The starting design is a 123-residue nanobody (VHH), modelled against a PadR N-terminal domain-containing transcription regulator from unclassified Acidobacteriota.

Target sequence: MRSLPVTEPVLLILLSLAEQPRHGYSILKDVQEMSDGQVTLSTGTLYGALRRLLQDGWIDRFEESRASRGRQAYRLTPAGRRNLQLEVTRLTHLTRLAGLRLARVNPDLVGVNREGEA

Starting nanobody: QVQLQESGGGLVQAGGSLRLSCTASGRTSSIFAMGWFRQAPGKEREFVATVLWNGDYTDYADSVKGRFTISRDNAKNTVYLQMNSLKPEDTAVYYCAAARGEDFFEAEYYDYWGQGTQVTVSS

Residues are numbered sequentially along each chain, not by an antibody scheme. All structures and outcomes here are computed predictions about the binding interface, not measurements.

The nanobody's three CDR loops converge on Y47, a helix residue of the target. In CDR1, F32 rests against target Y25 and Y47. In CDR2, L52 and Y57 cover the helical stretch from target T43 to G48, D56 hydrogen-bonds to target T43 and G44, and D59 forms a salt bridge with target R51. In CDR3, E102 hydrogen-bonds to target G24, Y47 and Y74, while D103 pairs with R61 on a target strand. The binder's F104 and F105 lie against target Y47, R51 and L54.

In round 1, the binder is changed by D103N+F105W, and a large gain in predicted binding follows. W105 keeps the phenylalanine's contacts with target R51 and L54, and its broader ring also reaches Y47. N103 gives up the salt bridge, resting against target R61 and Y74. Elsewhere in the binder, E102 now bonds to target Y74 through its side chain instead of its backbone, and D59 stops packing against target R51. Wider aromatic coverage plausibly helps, though neither change is tested alone. Both carry forward as the running best.

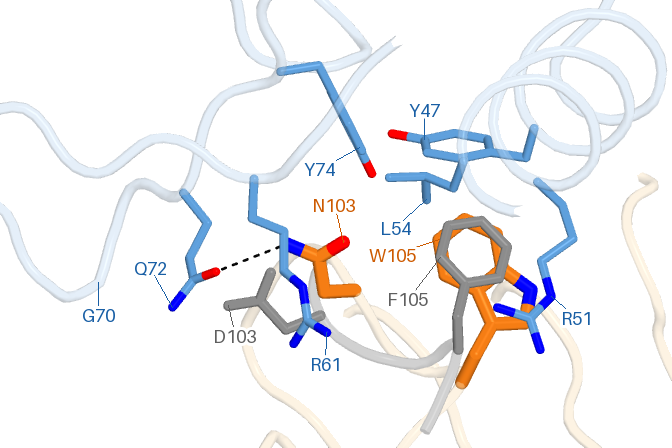
D103N+F105W near target Y47, R51, L54, R61 and Y74, with old side chains gray, new ones orange and target residues blue. Here and below, any dashes link polar atoms that lie close in one sampled model; the discussion ignores those that don't recur across predictions.

With Y57N+F104L in round 2, the predicted interaction is greatly undermined. The binder's Y57 lay across target G44, Y47 and G48, and F104 also touched target Y47. The variant cannot be placed reliably, so its contacts are unknown, but two smaller, nonaromatic side chains would probably cover this helix poorly. Neither is kept.

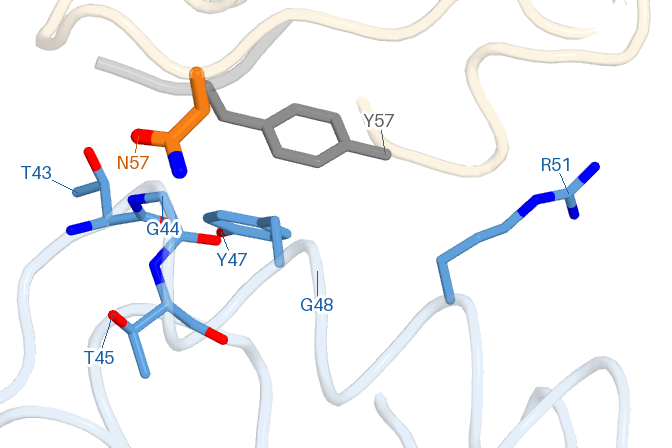
Y57N beside target G44, Y47 and G48, with the variant laid onto the earlier pose.

When D56E+Y57L is introduced in round 3, the computed verdict is severe impairment, and the running best stands. The binder's D56 made hydrogen bonds to target T43 and the backbone of G44. Glutamate keeps the charge but may overshoot those partners, while leucine removes the ring next door. No dependable pose emerges to check either idea.

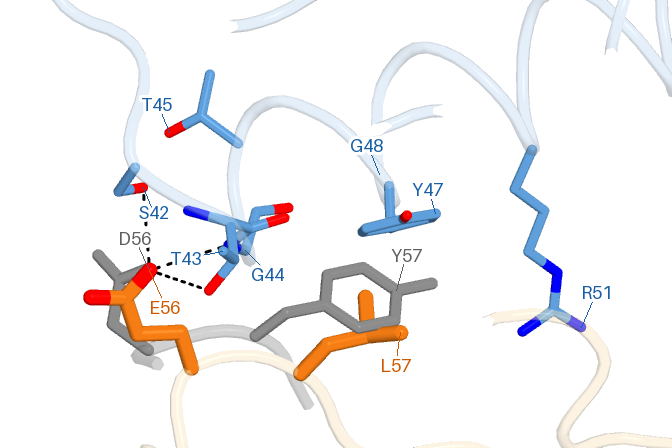
D56E+Y57L near target T43, G44, Y47 and G48.

As for L52I+G55K+Y109P in round 4, the nanobody is predicted to bind far more loosely. In CDR2, L52 sat against target T43 and Y47, and G55 only grazed T43. In CDR3, Y109 hydrogen-bonded to target R61 and leaned on R61 and Q72. Proline cannot supply that hydroxyl or ring, and replacing a glycine may strain a loop. With no trustworthy placement, the cause stays open, and all three changes are dropped.

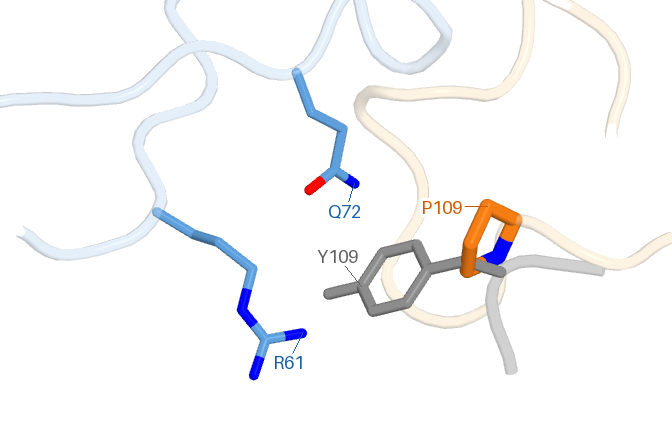
Y109P near target R61 and Q72, with the variant superimposed on the earlier pose.

In round 5, E102D appears to impair predicted binding and is set aside. The shorter CDR3 aspartate still hydrogen-bonds to target Y47 and the backbone of G24. However, it no longer packs against target H23 or Y74, and it bonds to Y74 through its own backbone instead of its side chain. The charge is the same, so glutamate's extra reach seems to matter.

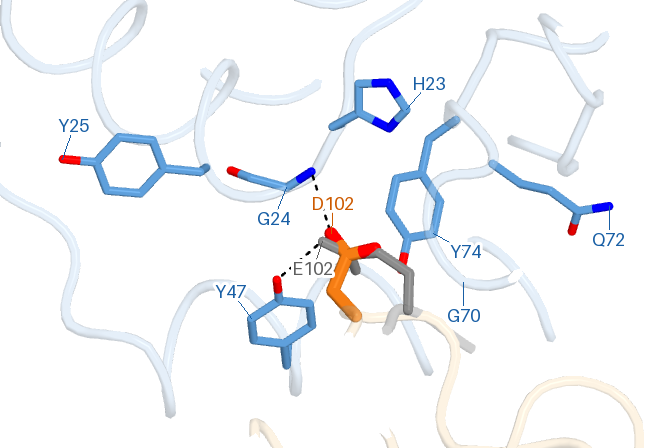
E102D among target H23, G24, Y47 and Y74.

Round 6 changes the binder by L52E+N103Y+E106W, and predicted binding falls sharply. The set puts a charge where L52 met target T43 and Y47, adds bulk beside target R61 and Y74, and removes the acid with which CDR3's E106 paired with target R61. Burying a charge or crowding the loop could each be costly, but the modelling settles on no clear pose. The set is discarded.

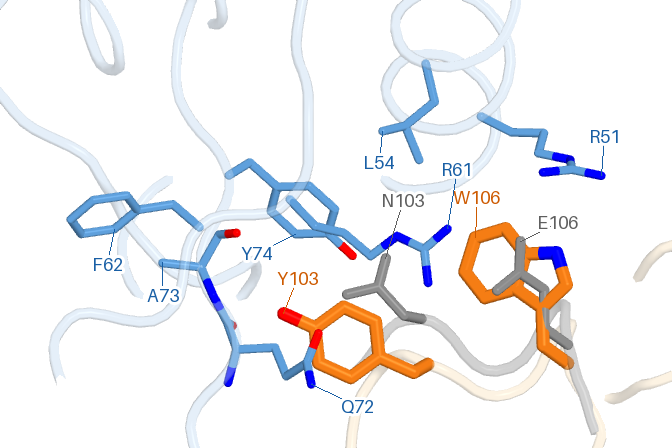
N103Y+E106W near target R61, Q72 and Y74, with the variant laid onto the earlier pose.

Under Y57F+E102D+W105N in round 7, the modelled interaction is much weakened. Binder position 57 loses its hydroxyl, position 102 is shortened again, and a small polar amide replaces the ring that spanned target Y47, R51 and L54. E102D alone still gave a defined pose and this variant does not, which suggests that at least one of the other changes adds harm. None carries forward.

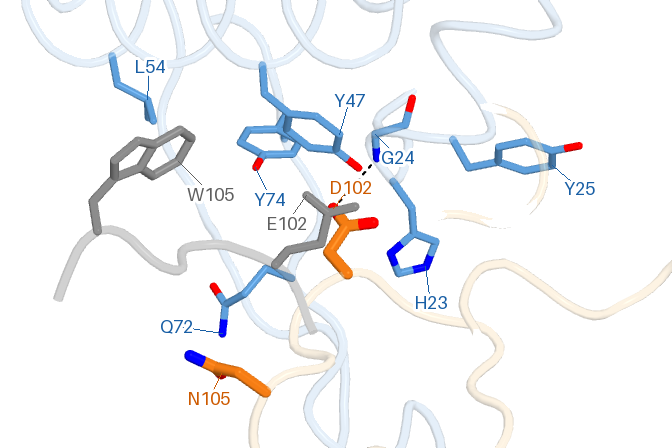
E102D+W105N near target H23, G24, Y47, L54 and Y74.

If E102L is introduced, as in round 8, the prediction is a major loss of binding. Leucine's side chain cannot make the hydrogen bonds that glutamate offered to target G24, Y47 and Y74, and the variant finds no convincing placement. Together with the aspartate result, this suggests that the site needs both length and a polar tip. The binder keeps E102.

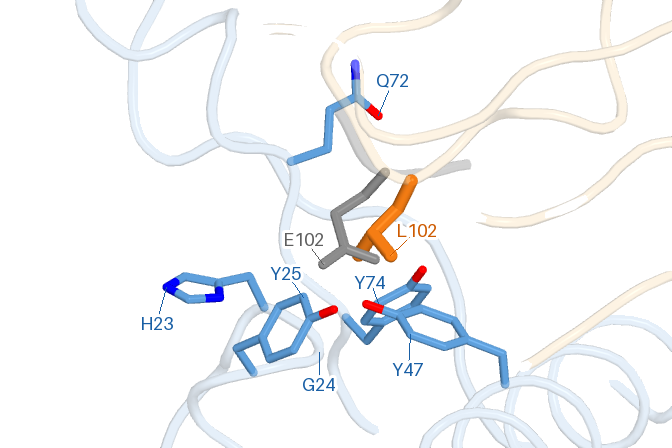
E102L among target H23, G24, Y47 and Y74, with the variant overlaid on the earlier pose.

With L52Y+Y57I+Y109S in round 9, the binder is expected to hold the target far more loosely. A bulky ring replaces the leucine beside target T43 and Y47, while the rings that covered target G44 and G48 on one side and R61 and Q72 on the other disappear. Crowding and lost coverage are both possible, though the pose is too uncertain to tell. The running best is unchanged.

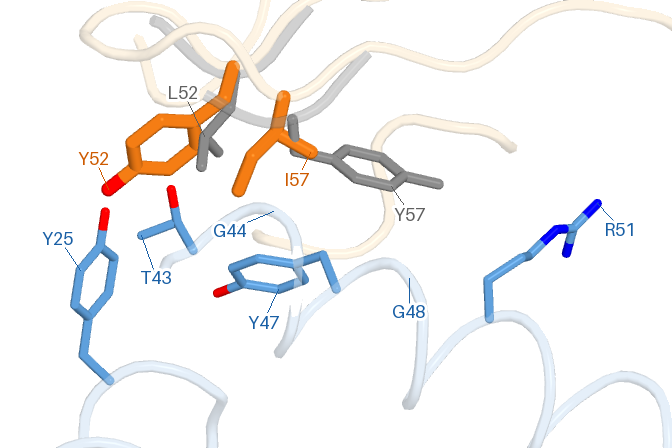
L52Y+Y57I near target T43, G44, Y47 and G48, with the variant set onto the earlier pose.

In round 10, D56T+F104I appears to weaken computed binding. T56 touches target T43 but loses the aspartate's hydrogen bonds, and I104 only brushes target Y47. The binder also loses L52's contact with target T43, along with N103's packing and E106's salt bridge at target R61. New contacts from binder D59 and Y60 to target R51, and from W105 to target L50, apparently do not compensate. The pair is dropped.

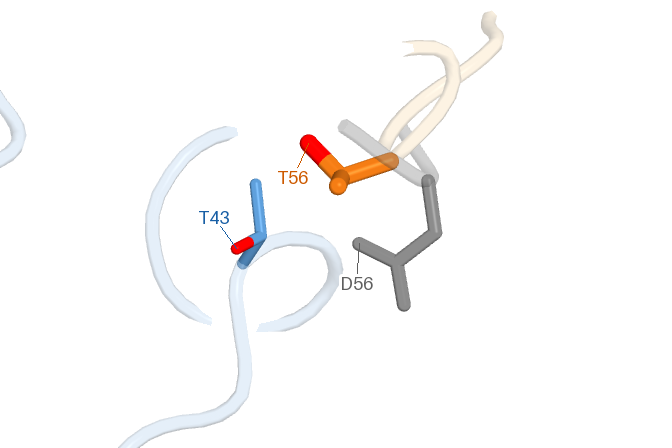
D56T beside target T43, with the old binder laid onto the new pose.

Round 11 changes the binder by Y57L alone, and a steep drop in predicted binding follows. No reliable pose remains, so this change could by itself account for round 3. Target G44 and G48 have no side chains, leaving a flat stretch of helix that a tyrosine ring probably covers better than a branched leucine. The binder retains Y57.

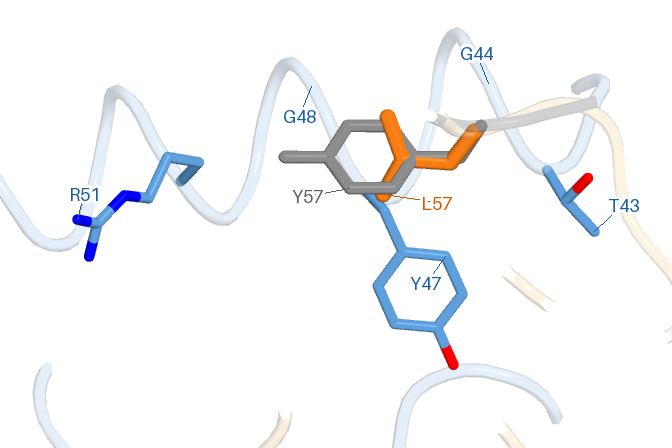
Y57L against target G44, Y47 and G48, with the variant superimposed on the earlier pose.

With F32I+Y57F+Y109F in round 12, the predicted interaction is heavily undermined. The binder loses a CDR1 ring that touched target Y47, plus two tyrosine hydroxyls, including the one on Y109 that could bond to target R61. These changes look conservative, yet together they leave the placement unresolved. None can be singled out, and none is kept.

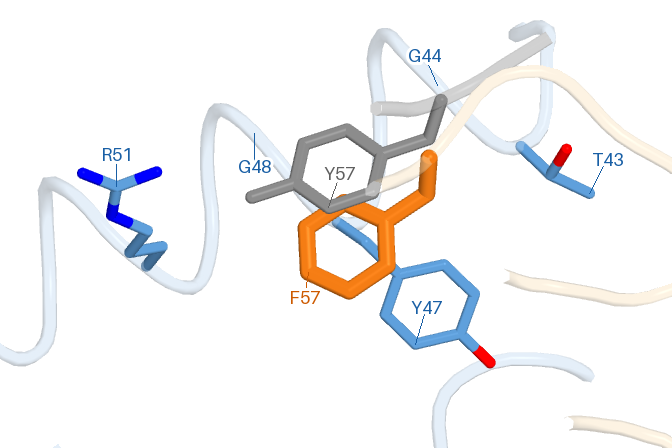
Y57F near target T43, G44, Y47 and G48.

When F32M is introduced in round 13, the computed verdict is improvement. Methionine rests against target Y47, as phenylalanine did. Elsewhere, binder E102 gains contact with target Q72 and N103 gains a hydrogen bond to target R61, while Y57 loses touch with target G48. A flexible CDR1 side chain may let the other loops settle differently, though the local contact does not explain the gain. This becomes the running best.

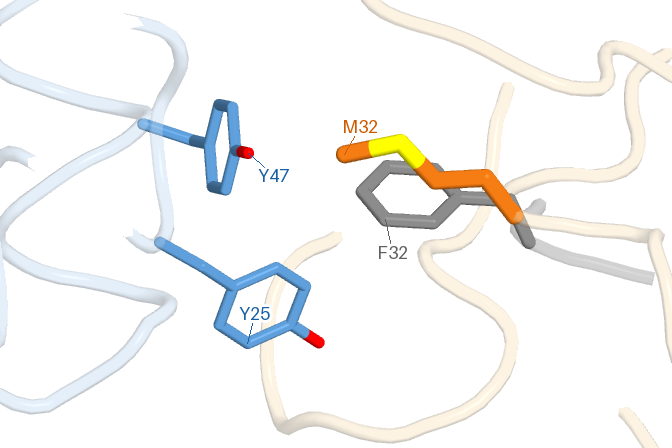
F32M beside target Y25 and Y47.

As for M32F+N103L+E106D in round 14, the nanobody is predicted to bind more tightly, and all three changes carry forward. The restored F32 still meets target Y47. L103 gives up asparagine's hydrogen bonds to target R61, Q72 and Y74 and packs against all three. D106 loses the salt bridge to target R61 and has no lasting contact, while binder Y109 regains a hydrogen bond to that arginine. Leucine may suit the nonpolar portions of these target side chains, but its contribution is not isolated.

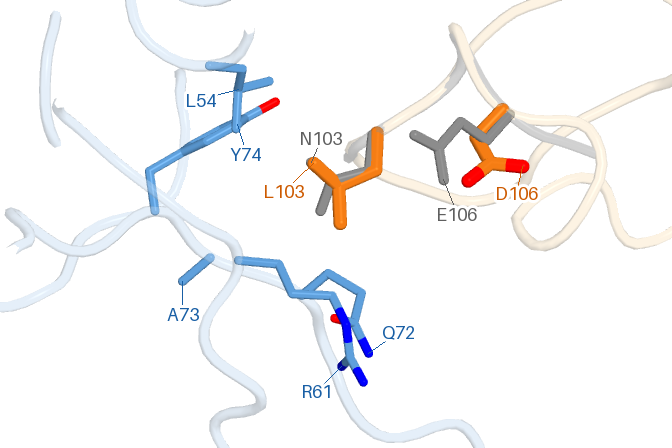
N103L+E106D near target R61, Q72 and Y74.

In round 15, E108R+D111W appears to impair predicted binding severely. Neither CDR3 position had a stable contact with the target. R108 still has none, and W111 gains one with target R69, so the contacts do not explain the loss. Removing two acids and adding an arginine may be unfavorable near a target surface bearing several arginines, or may disturb the loop. The pair is discarded.

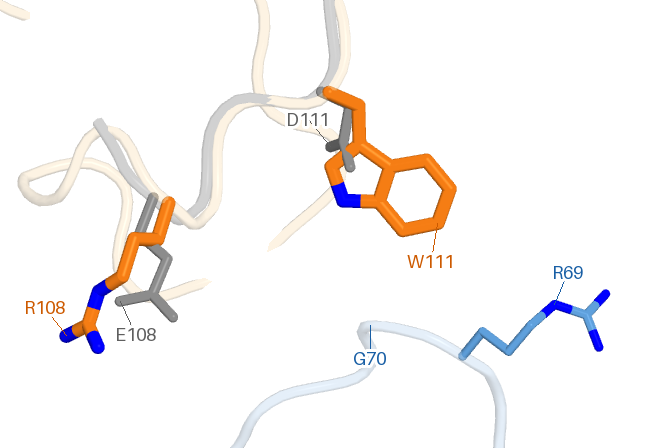
E108R+D111W with target R69 and G70.

Round 16 changes the binder by F104M, and predicted binding declines. The phenylalanine lay against target Y47, whereas methionine meets target R61, Q72 and Y74. Binder D56 loses its bond to target G44, and E102 loses its contact with target H23 and its bond to Y74. Binder D59 and Y60 gain contacts with target R51, but K65 brings a like charge close to it. The ring seems to help seat the wider interface, and it stays.

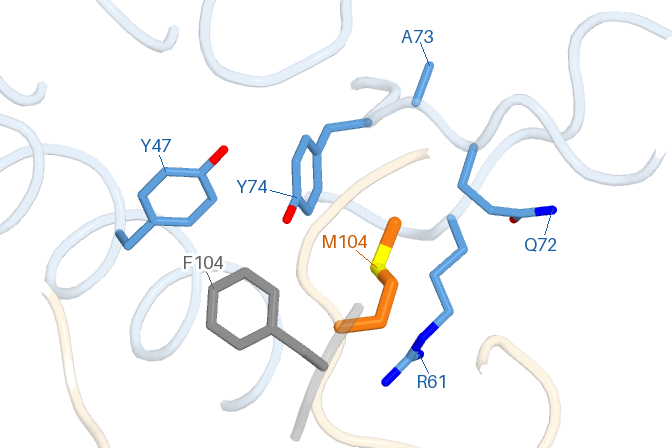
F104M among target Y47, R61, Q72 and Y74.

The best design overall comes from round 14 and differs from the start by D103L+F105W+E106D. It is predicted to bind far better than the starting nanobody, with a confidently modelled interface.

Final nanobody: QVQLQESGGGLVQAGGSLRLSCTASGRTSSIFAMGWFRQAPGKEREFVATVLWNGDYTDYADSVKGRFTISRDNAKNTVYLQMNSLKPEDTAVYYCAAARGELFWDAEYYDYWGQGTQVTVSS

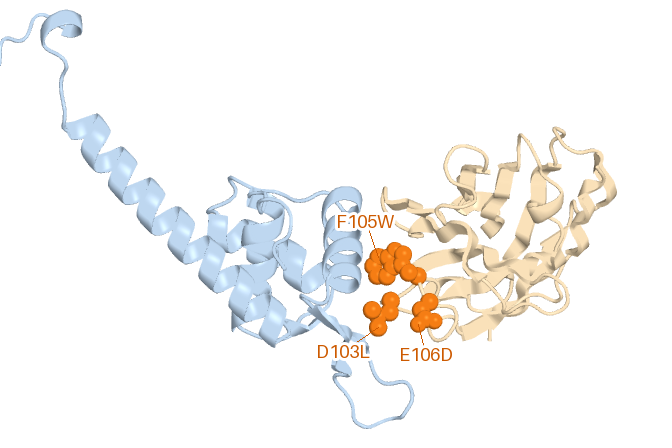
The whole final complex, with the target pale blue, the binder pale orange and side chains that differ from the start as orange spheres.

The predictions favor a binder that surrounds target Y47 with aromatic and hydrophobic side chains: leucine at 52, tyrosine at 57, phenylalanine at 104 and tryptophan at 105. Position 32 accepts phenylalanine or methionine, with methionine ahead in the only direct comparison. The binder's polar anchors are D56 at target T43 and G44, D59 at target R51, and a full-length E102 reaching target G24, Y47 and Y74. Around target R61, the favored design uses packing from L103 and a hydrogen bond from Y109, without needing a salt bridge.

The evidence is clearest for binder positions 57, 102 and 104, where single changes argue against swapping the rings for aliphatic chains and against shortening the glutamate or making it nonpolar. Grouped changes suggest also avoiding charge or bulk at 52, disruption of the hydrogen bonds at 56 and 109, and a more positive CDR3 around 108 and 111.